# Minibinder design against a Negativicutes 8-oxo-dGTP diphosphatase

The binder covers a loop-rich surface of 8-oxo-dGTP diphosphatase from Negativicutes, where aromatic side chains lie among charged ones. Nothing here is measured: structures and outcomes alike are computed predictions.

Target sequence: MEYWDIYDKEKHVTGRRMIRNDWHMKPGDYHLTVLALIRDRAGRILITQRKADKEWAPLKWEIPGGGVRAGERSEEAVLREVAEETGLHFTMEQGRCIHTYRSDSPAEQNNYFVDIYEFWGDFTQADVRIQDDEVEAFRLASPQEIGALGERGDFLHYHRLEGLLARPGSSGEEA

Starting binder, 70 residues: MTVDELLRHLIRNAGDDEEAKRQIRAAYEEARAKGMSPAQFFVEASRRVLEAGRKEAQSALEDFMESRFR

Computed backbone of the complex, before any changes:
């Protein structure tokens, strides 16, 4: 059974925990999710496609990510999720958190922060290991290709990500 | 989750966006008429909301989906 730490509205750990997906959160309580924009040296972004048999959003494209576990820092979680989902191993010298947003849904009793990380690495498609039955496909896509997917409604959370896709420069630069 | 239950969630997550709500309800009527599954209904509702230019509402519907089913 997976537990999440509860954060307050200023993103400080409260010392309380919740069970993953327990949709009985009180107002002012938040869990934390991480996402990773993983770029190769050409600036292409690793994206994965959801399985066709997924109940929700089948075949839509997305970036890797997941929930931050209880006792885990945001950076630890994103490195773990990237390694688990793609087989790629980064350090925080190769990336940083570039954006955080908050989603409040008190009517659904679900509030959370999302930390979006950017990593730059010297890897190819042959280095990626996601051959288990969790994804339909993956590819290294340009910001323009992702934009086309997003405009068709085929890229999850595109409108939260679109301002981040064309960022210039290497890891660690401010836009 | 039934189509009727999903409709209530989608309307709630559209907030104060009346145009998005109109598109969600139109998708619901089509879903009912054609016997769509809840998943098919969501795909159609999301498409209509996006085509109507309601990007924030469409993002909120996706946030709901991911929080429940990821």
């Amino acid at each position: 059974m997976e537990y999440w730490d509860i954060y307050d509205k200023e993103k400080h750990v409260t010392g309380r925990r919740m069970i993953r997906n327990d949709w009985h959160m009180k107002p002012g309580d938040y869990h934390l999710t991480v996402l990773a924009l993983i770029r190769d040296r050409a600036g292409r972004i690793l994206i994965t496609q959801r399985k066709a048999d997924k109940e929700w959003a089948p075949l839509k494209w997305e970036i890797p990510g997941g929930g931050v576990r209880a006792g885990e820092r945001s950076e630890e979680a994103v490195l773990r999720e990237v390694a688990e989902e793609t087989g790629l191993h980064f350090t925080m010298e190769q990336g940083r958190c570039i954006h955080t947003y908050r989603s409040d849904s008190p009517a659904e009793q679900n509030n959370y922060f999302v930390d979006i990380y950017e990593f730059w690495g010297d890897f190819t498609q042959a280095d990626v290991r996601i051959q288990d039955d969790e994804v339909e496909a993956f590819r290294l896509a340009s910001p323009q290709e992702i934009g086309a997917l997003g405009e068709r409604g085929d890229f999850l959370h595109y409108h939260r990500l679109e301002g981040l896709l064309a960022r210039p420069g290497s890891s660690g630069e401010e836009a | 989750m039934t189509v009727d239950e999903l409709l209530r969630h989608l309307i709630r997550n559209a907030g104060d966006d009346e145009e998005a709500k109109r598109q969600i309800r139109a998708a619901y009527e089509e879903a009912r008429a054609k016997g769509m599954s809840p998943a098919q209904f969501f795909v159609e509702a999301s498409r209509r909301v996006l085509e109507a230019g309601r990007k924030e509402a469409q993002s909120a519907l996706e946030d709901f989906m991911e929080s429940r089913f990821r």

The binder's helix 1 meets target W56, A107 and E108, while helix 4 spans target W23, W56, E108 and the stretch from L156 to R160. Each candidate is made from, and compared with, the incumbent, the best design so far.

## L50I+K55R

The predicted affinity of L50I+K55R comes out behind the incumbent's. Binder L50, in helix 3, only grazes target residues G150 to G153, while K55, in helix 4, rests against target H159. Both swaps are chemically conservative, yet the candidate cannot be placed reliably, and neither can be singled out.

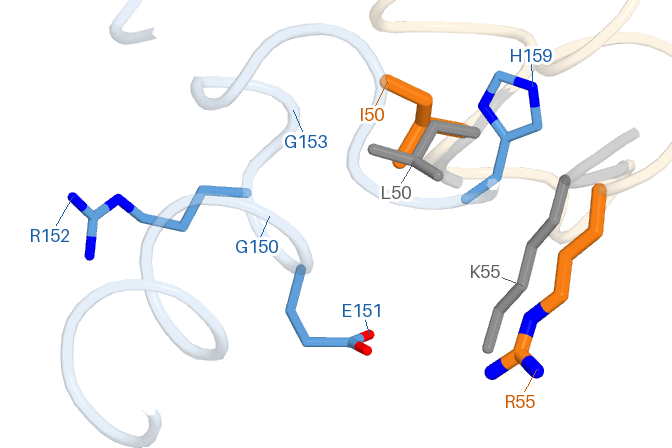
L50I+K55R, with old side chains gray, new ones orange, and target G150 to G153 and H159 blue. The close-ups each come from a single predicted structure, whose polar contacts are dashed; the text counts only contacts that most of the models share.

## R70H

Variant R70H has similar computed affinity, and the incumbent stays. The binder's terminal arginine forms a salt bridge with target E62 but lies near the like-charged target R50. Histidine may give up attraction and repulsion together, though its pose is uncertain.

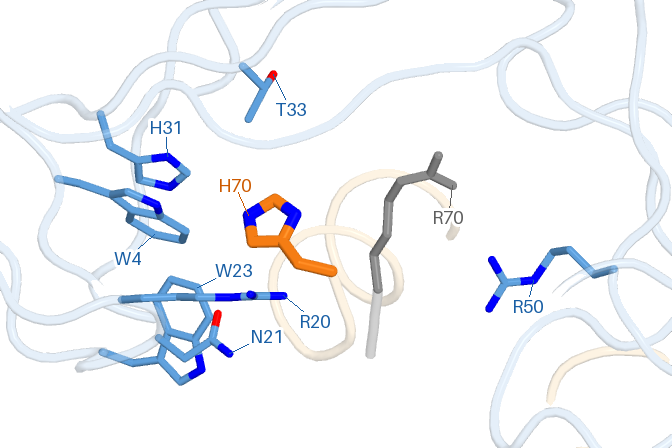
R70H among target R20, W23, H31 and R50.

## A39F

The binder bearing A39F is predicted to stick less well than the incumbent. Its helix 3 alanine sits at the edge of target E55 and W56. A phenyl ring may be too bulky there, but no dependable pose confirms this.

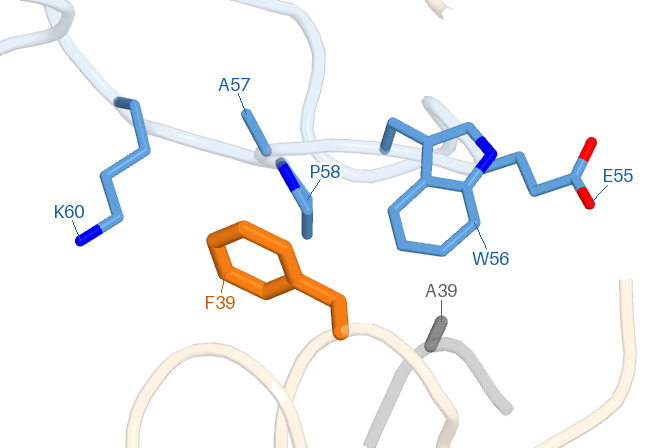
A39F beside target E55, W56 and K60.

## F42L

With F42L, modelled binding holds steady, and the swap is not kept. Binder F42, in helix 3, brushes target W56, whereas leucine makes no lasting contact. Elsewhere, binder D63 gains hydrogen bonds to target S103 and Y112. The ring appears dispensable in this design.

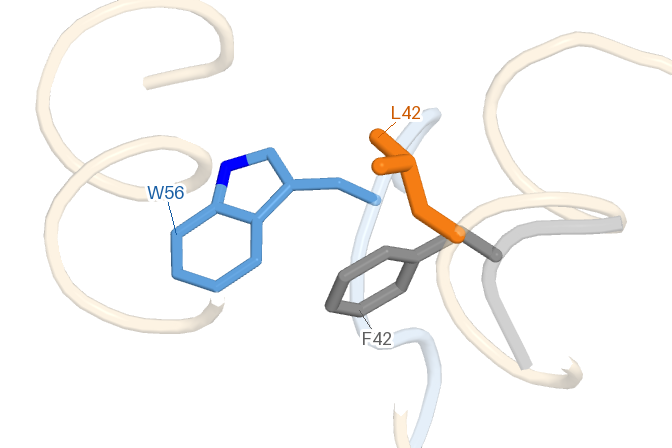
F42L next to target W56.

## D63K+F64R

Set against the incumbent, D63K+F64R falls behind in predicted affinity. In helix 4, binder D63 hydrogen-bonds to target H157 and pairs with target R160, while F64 lies against target E108. The new pose is unresolved. Lysine might repel R160, but the arginine could also be responsible.

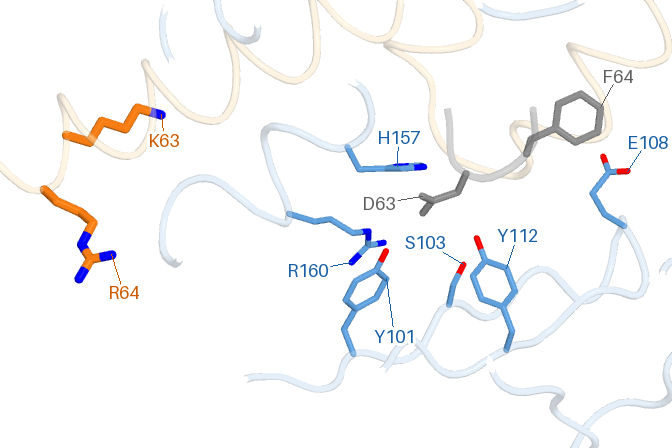
D63K+F64R laid onto the earlier design's pose, near target E108, H157 and R160.

## R68I

Variant R68I has lower computed affinity. Binder R68, in helix 4, leans on target W23 and forms a salt bridge with target E108. Isoleucine lacks both the reach and the charge, a plausible cause, although its own contacts cannot be established.

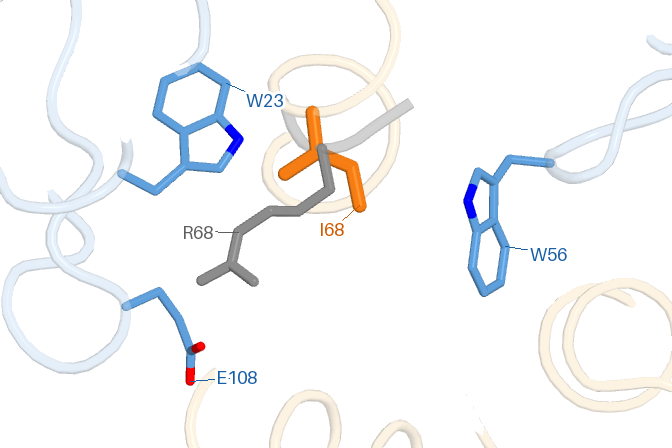
R68I with target W23, W56 and E108.

## R12W+R70Y

The binder bearing R12W+R70Y is expected to hold the target less well. Binder R12, in helix 1, touches target A107 and pairs with target E108, while R70 pairs with target E62. Neutral aromatics cannot form those salt bridges, but the pose is doubtful and the swaps' effects are inseparable.

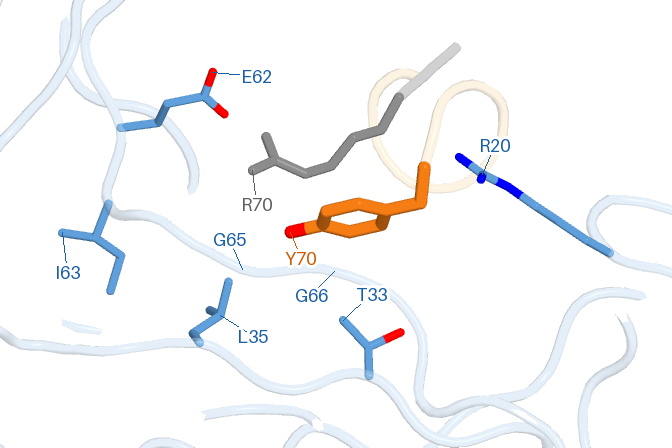
R70Y near target R20, L35 and E62.

## N13S+M65E

With N13S+M65E, modelled binding drops. Binder N13, in helix 1, hydrogen-bonds to target E108, and M65, in helix 4, covers part of target W56. Serine may be too short, or glutamate too polar for the indole ring; no trustworthy pose settles the matter.

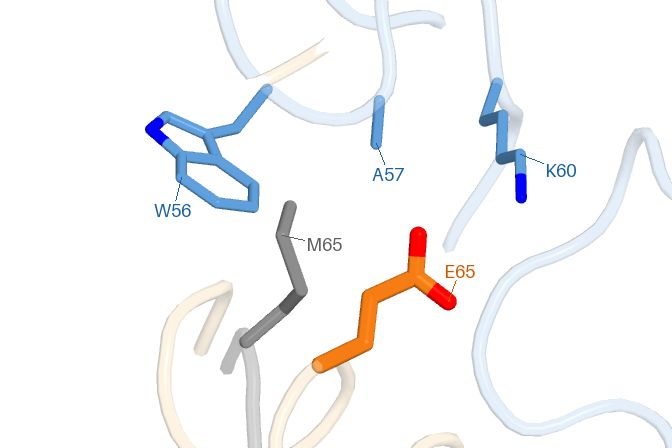
M65E beside target W56, A57 and K60.

## S46E

The predicted affinity of S46E comes out ahead, making it the incumbent. The helix 3 serine has no stable target contact, whereas glutamate forms a salt bridge with target K60. Binder E62 now pairs with that lysine too, so charge complementarity probably explains the gain.

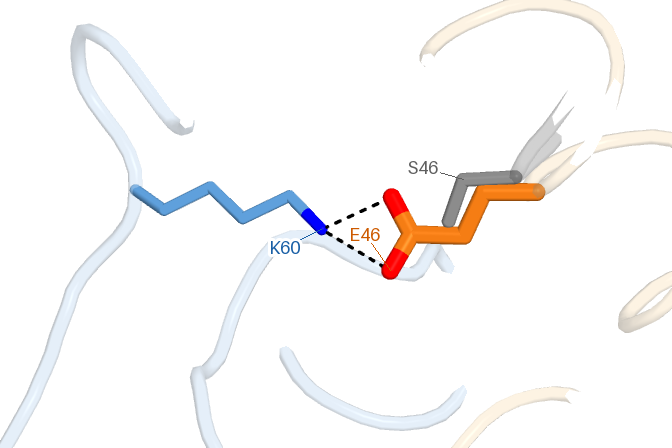
S46E with target K60.

## K55L

Variant K55L has lower computed affinity. In the incumbent, binder K55 lies against target H159 and forms a salt bridge with target E151. Leucine preserves the packing but loses the bridge. New contacts elsewhere on helix 4 do not compensate, suggesting that this lysine offers more than bulk.

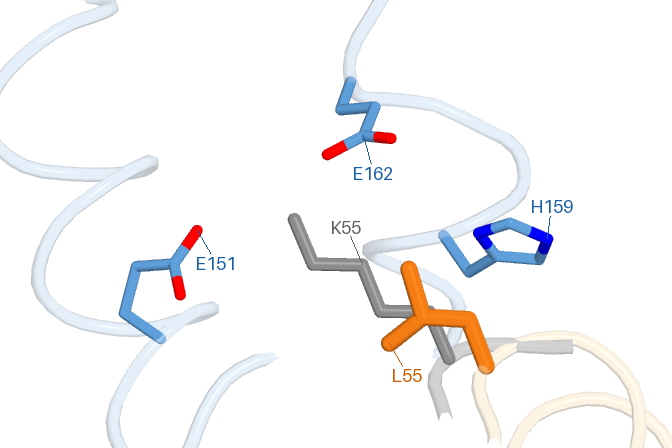
K55L among target E151, H159 and E162.

## E66S

The binder bearing E66S is predicted to stick better, and the swap is carried forward. This helix 4 position loses contact with target W56 but keeps its hydrogen bond to target H157, while binder D63 and S67 engage target Y112. A smaller, neutral residue may let the helix settle. It may also ease repulsion, since the glutamate lies near target E62 in the starting design.

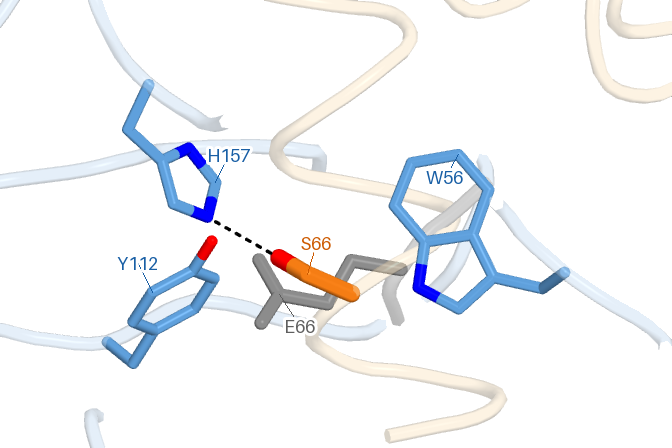
E66S with target W56, Y112 and H157.

## R70N

With R70N, modelled binding is about level, so the incumbent stays. Binder R70 now rests on target W4, close to the like-charged target R20. Asparagine only skims the surface, which suggests that the arginine brings little net benefit.

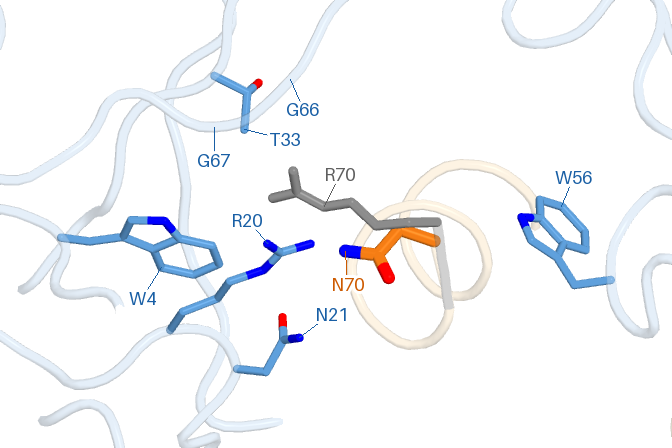
R70N near target W4, R20, N21 and W56.

## F64W

In predicted affinity, F64W comes out ahead and becomes the incumbent. Both rings lie against target E108 from helix 4, but tryptophan, with its indole NH, adds a hydrogen bond. That bond, with new packing at target E55 and A57, seems to outweigh hydrogen bonds lost at target S105, Y112 and H157.

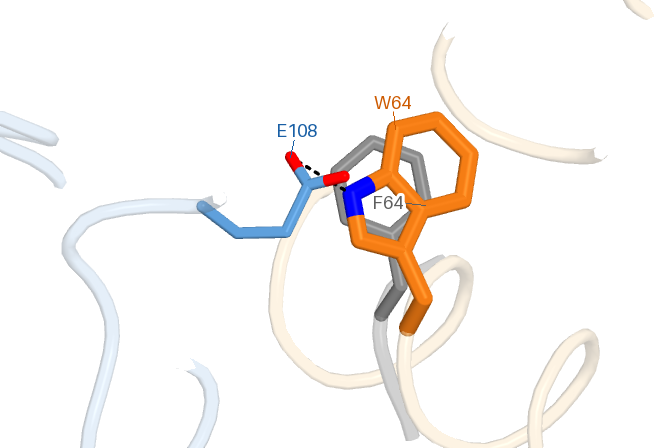
F64W beside target E108.

## S59I

Variant S59I has similar computed affinity and is not kept. The helix 4 serine touches target H159, and isoleucine extends that contact to target R160. Meanwhile binder N13 trades its hydrogen bond to target E108 for one to target S105. The gains and losses may simply cancel.

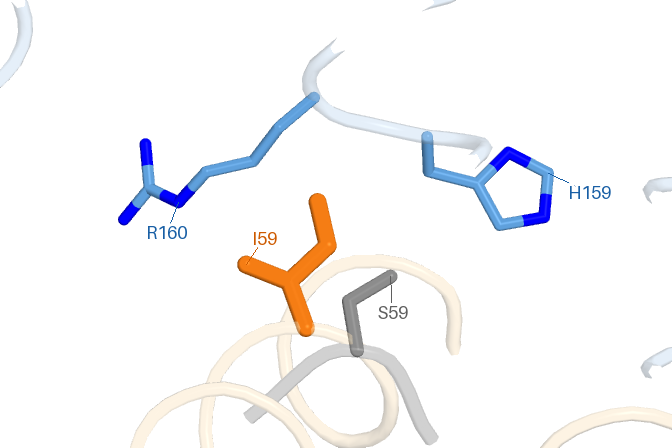
S59I with target H159 and R160.

## F69W

The binder bearing F69W is predicted to stick far worse than the incumbent. Either ring, at the end of helix 4, sits against target W56, and binder N13 again shifts from target E108 to S105. S59I tolerates that shift, so the contacts do not explain so large a drop.

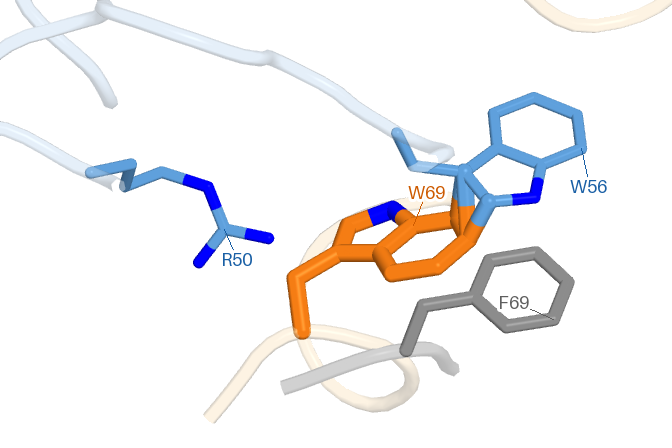
F69W near target R50 and W56.

## A39G+R70G

With A39G+R70G, modelled binding rises, and both swaps are kept. Binder A39 lies against target E55 and W56, whereas G39 hydrogen-bonds to E55 through its backbone. At the terminus, a barely engaged arginine gives way to a backbone hydrogen bond with target R50. Binder M1, S37 and S66 also gain contacts with target W56, E55 and H157, respectively. Removing side chains may allow a closer approach, but neither swap can take the credit alone.

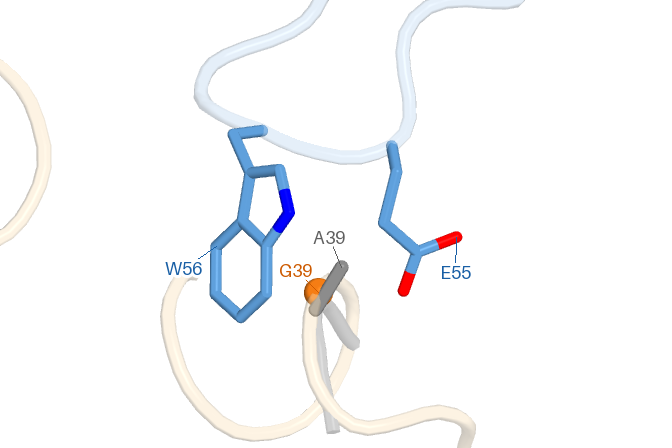
A39G beside target E55 and W56.

## L6W

The predicted affinity of L6W comes out far behind the incumbent's. Binder L6, in helix 1, nestles against target W56. Tryptophan also reaches target E55, but binder M1 and P38 lose W56, and binder S37 loses its bond to E55. The larger ring probably crowds its neighbors away from this loop.

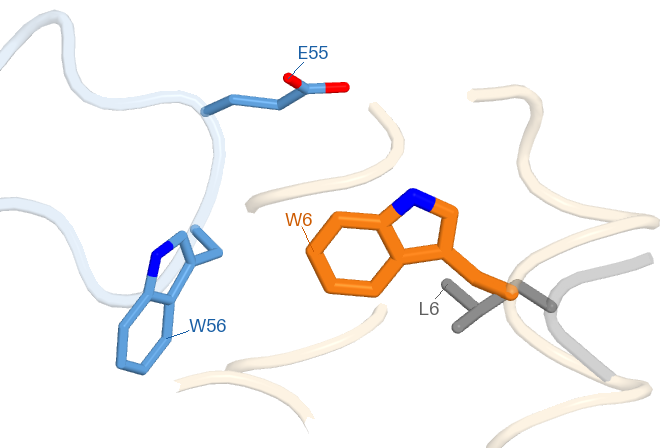
L6W with target E55 and W56.

## H9Y

Variant H9Y has far lower computed affinity. Binder H9, in helix 1, both touches and hydrogen-bonds to target E108, which tyrosine scarcely contacts. Binder S37, P38 and G39 also lose contacts with target E55 and W56, suggesting that a poor local fit disturbs the wider interface.

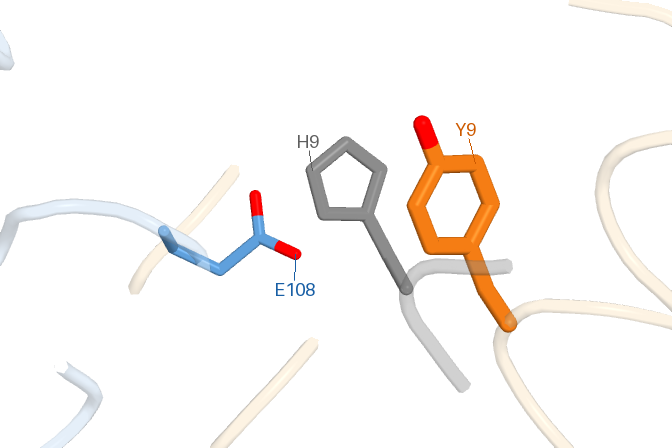
H9Y next to target E108.

## The resulting design

The best design carries A39G+S46E+F64W+E66S+R70G. It is predicted to bind far better than the start, and its interface is modelled with confidence.

Final sequence: MTVDELLRHLIRNAGDDEEAKRQIRAAYEEARAKGMSPGQFFVEAERRVLEAGRKEAQSALEDWMSSRFG

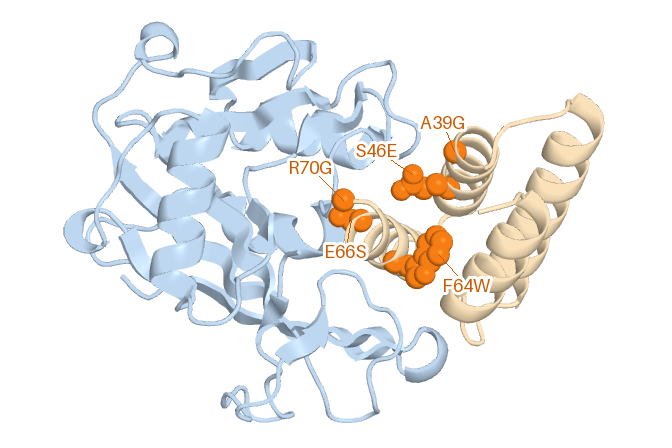
The whole final complex, with the target pale blue, the binder pale orange, and side chains that differ from the start as orange spheres.

## What this target wants

The predictions favor a close nonpolar fit around target W56, supplied by binder L6, M65 and F69 with M1, P38 and F42. Extra bulk fares poorly here, whether tryptophan at binder position 6 or 69 or phenylalanine at 39. Glycines at 39 and 70, tested only together, offer backbone hydrogen bonds to target E55 and R50.

Around target E108, the predictions favor hydrogen-bond donors and positive charge, from binder H9, R12, N13 and W64. Tyrosine is a poor substitute at position 9, as is isoleucine for binder R68, which lies against target W23.

Elsewhere, the favored design matches charges: binder E46 and E62 with target K60, binder K55 with target E151, and binder D63 with target R160. Binder position 66, facing target H157, prefers a small, neutral serine to glutamate. Avoid giving up the lysine at 55 for packing alone, and do not assume that a larger side chain with more contacts brings better predicted binding.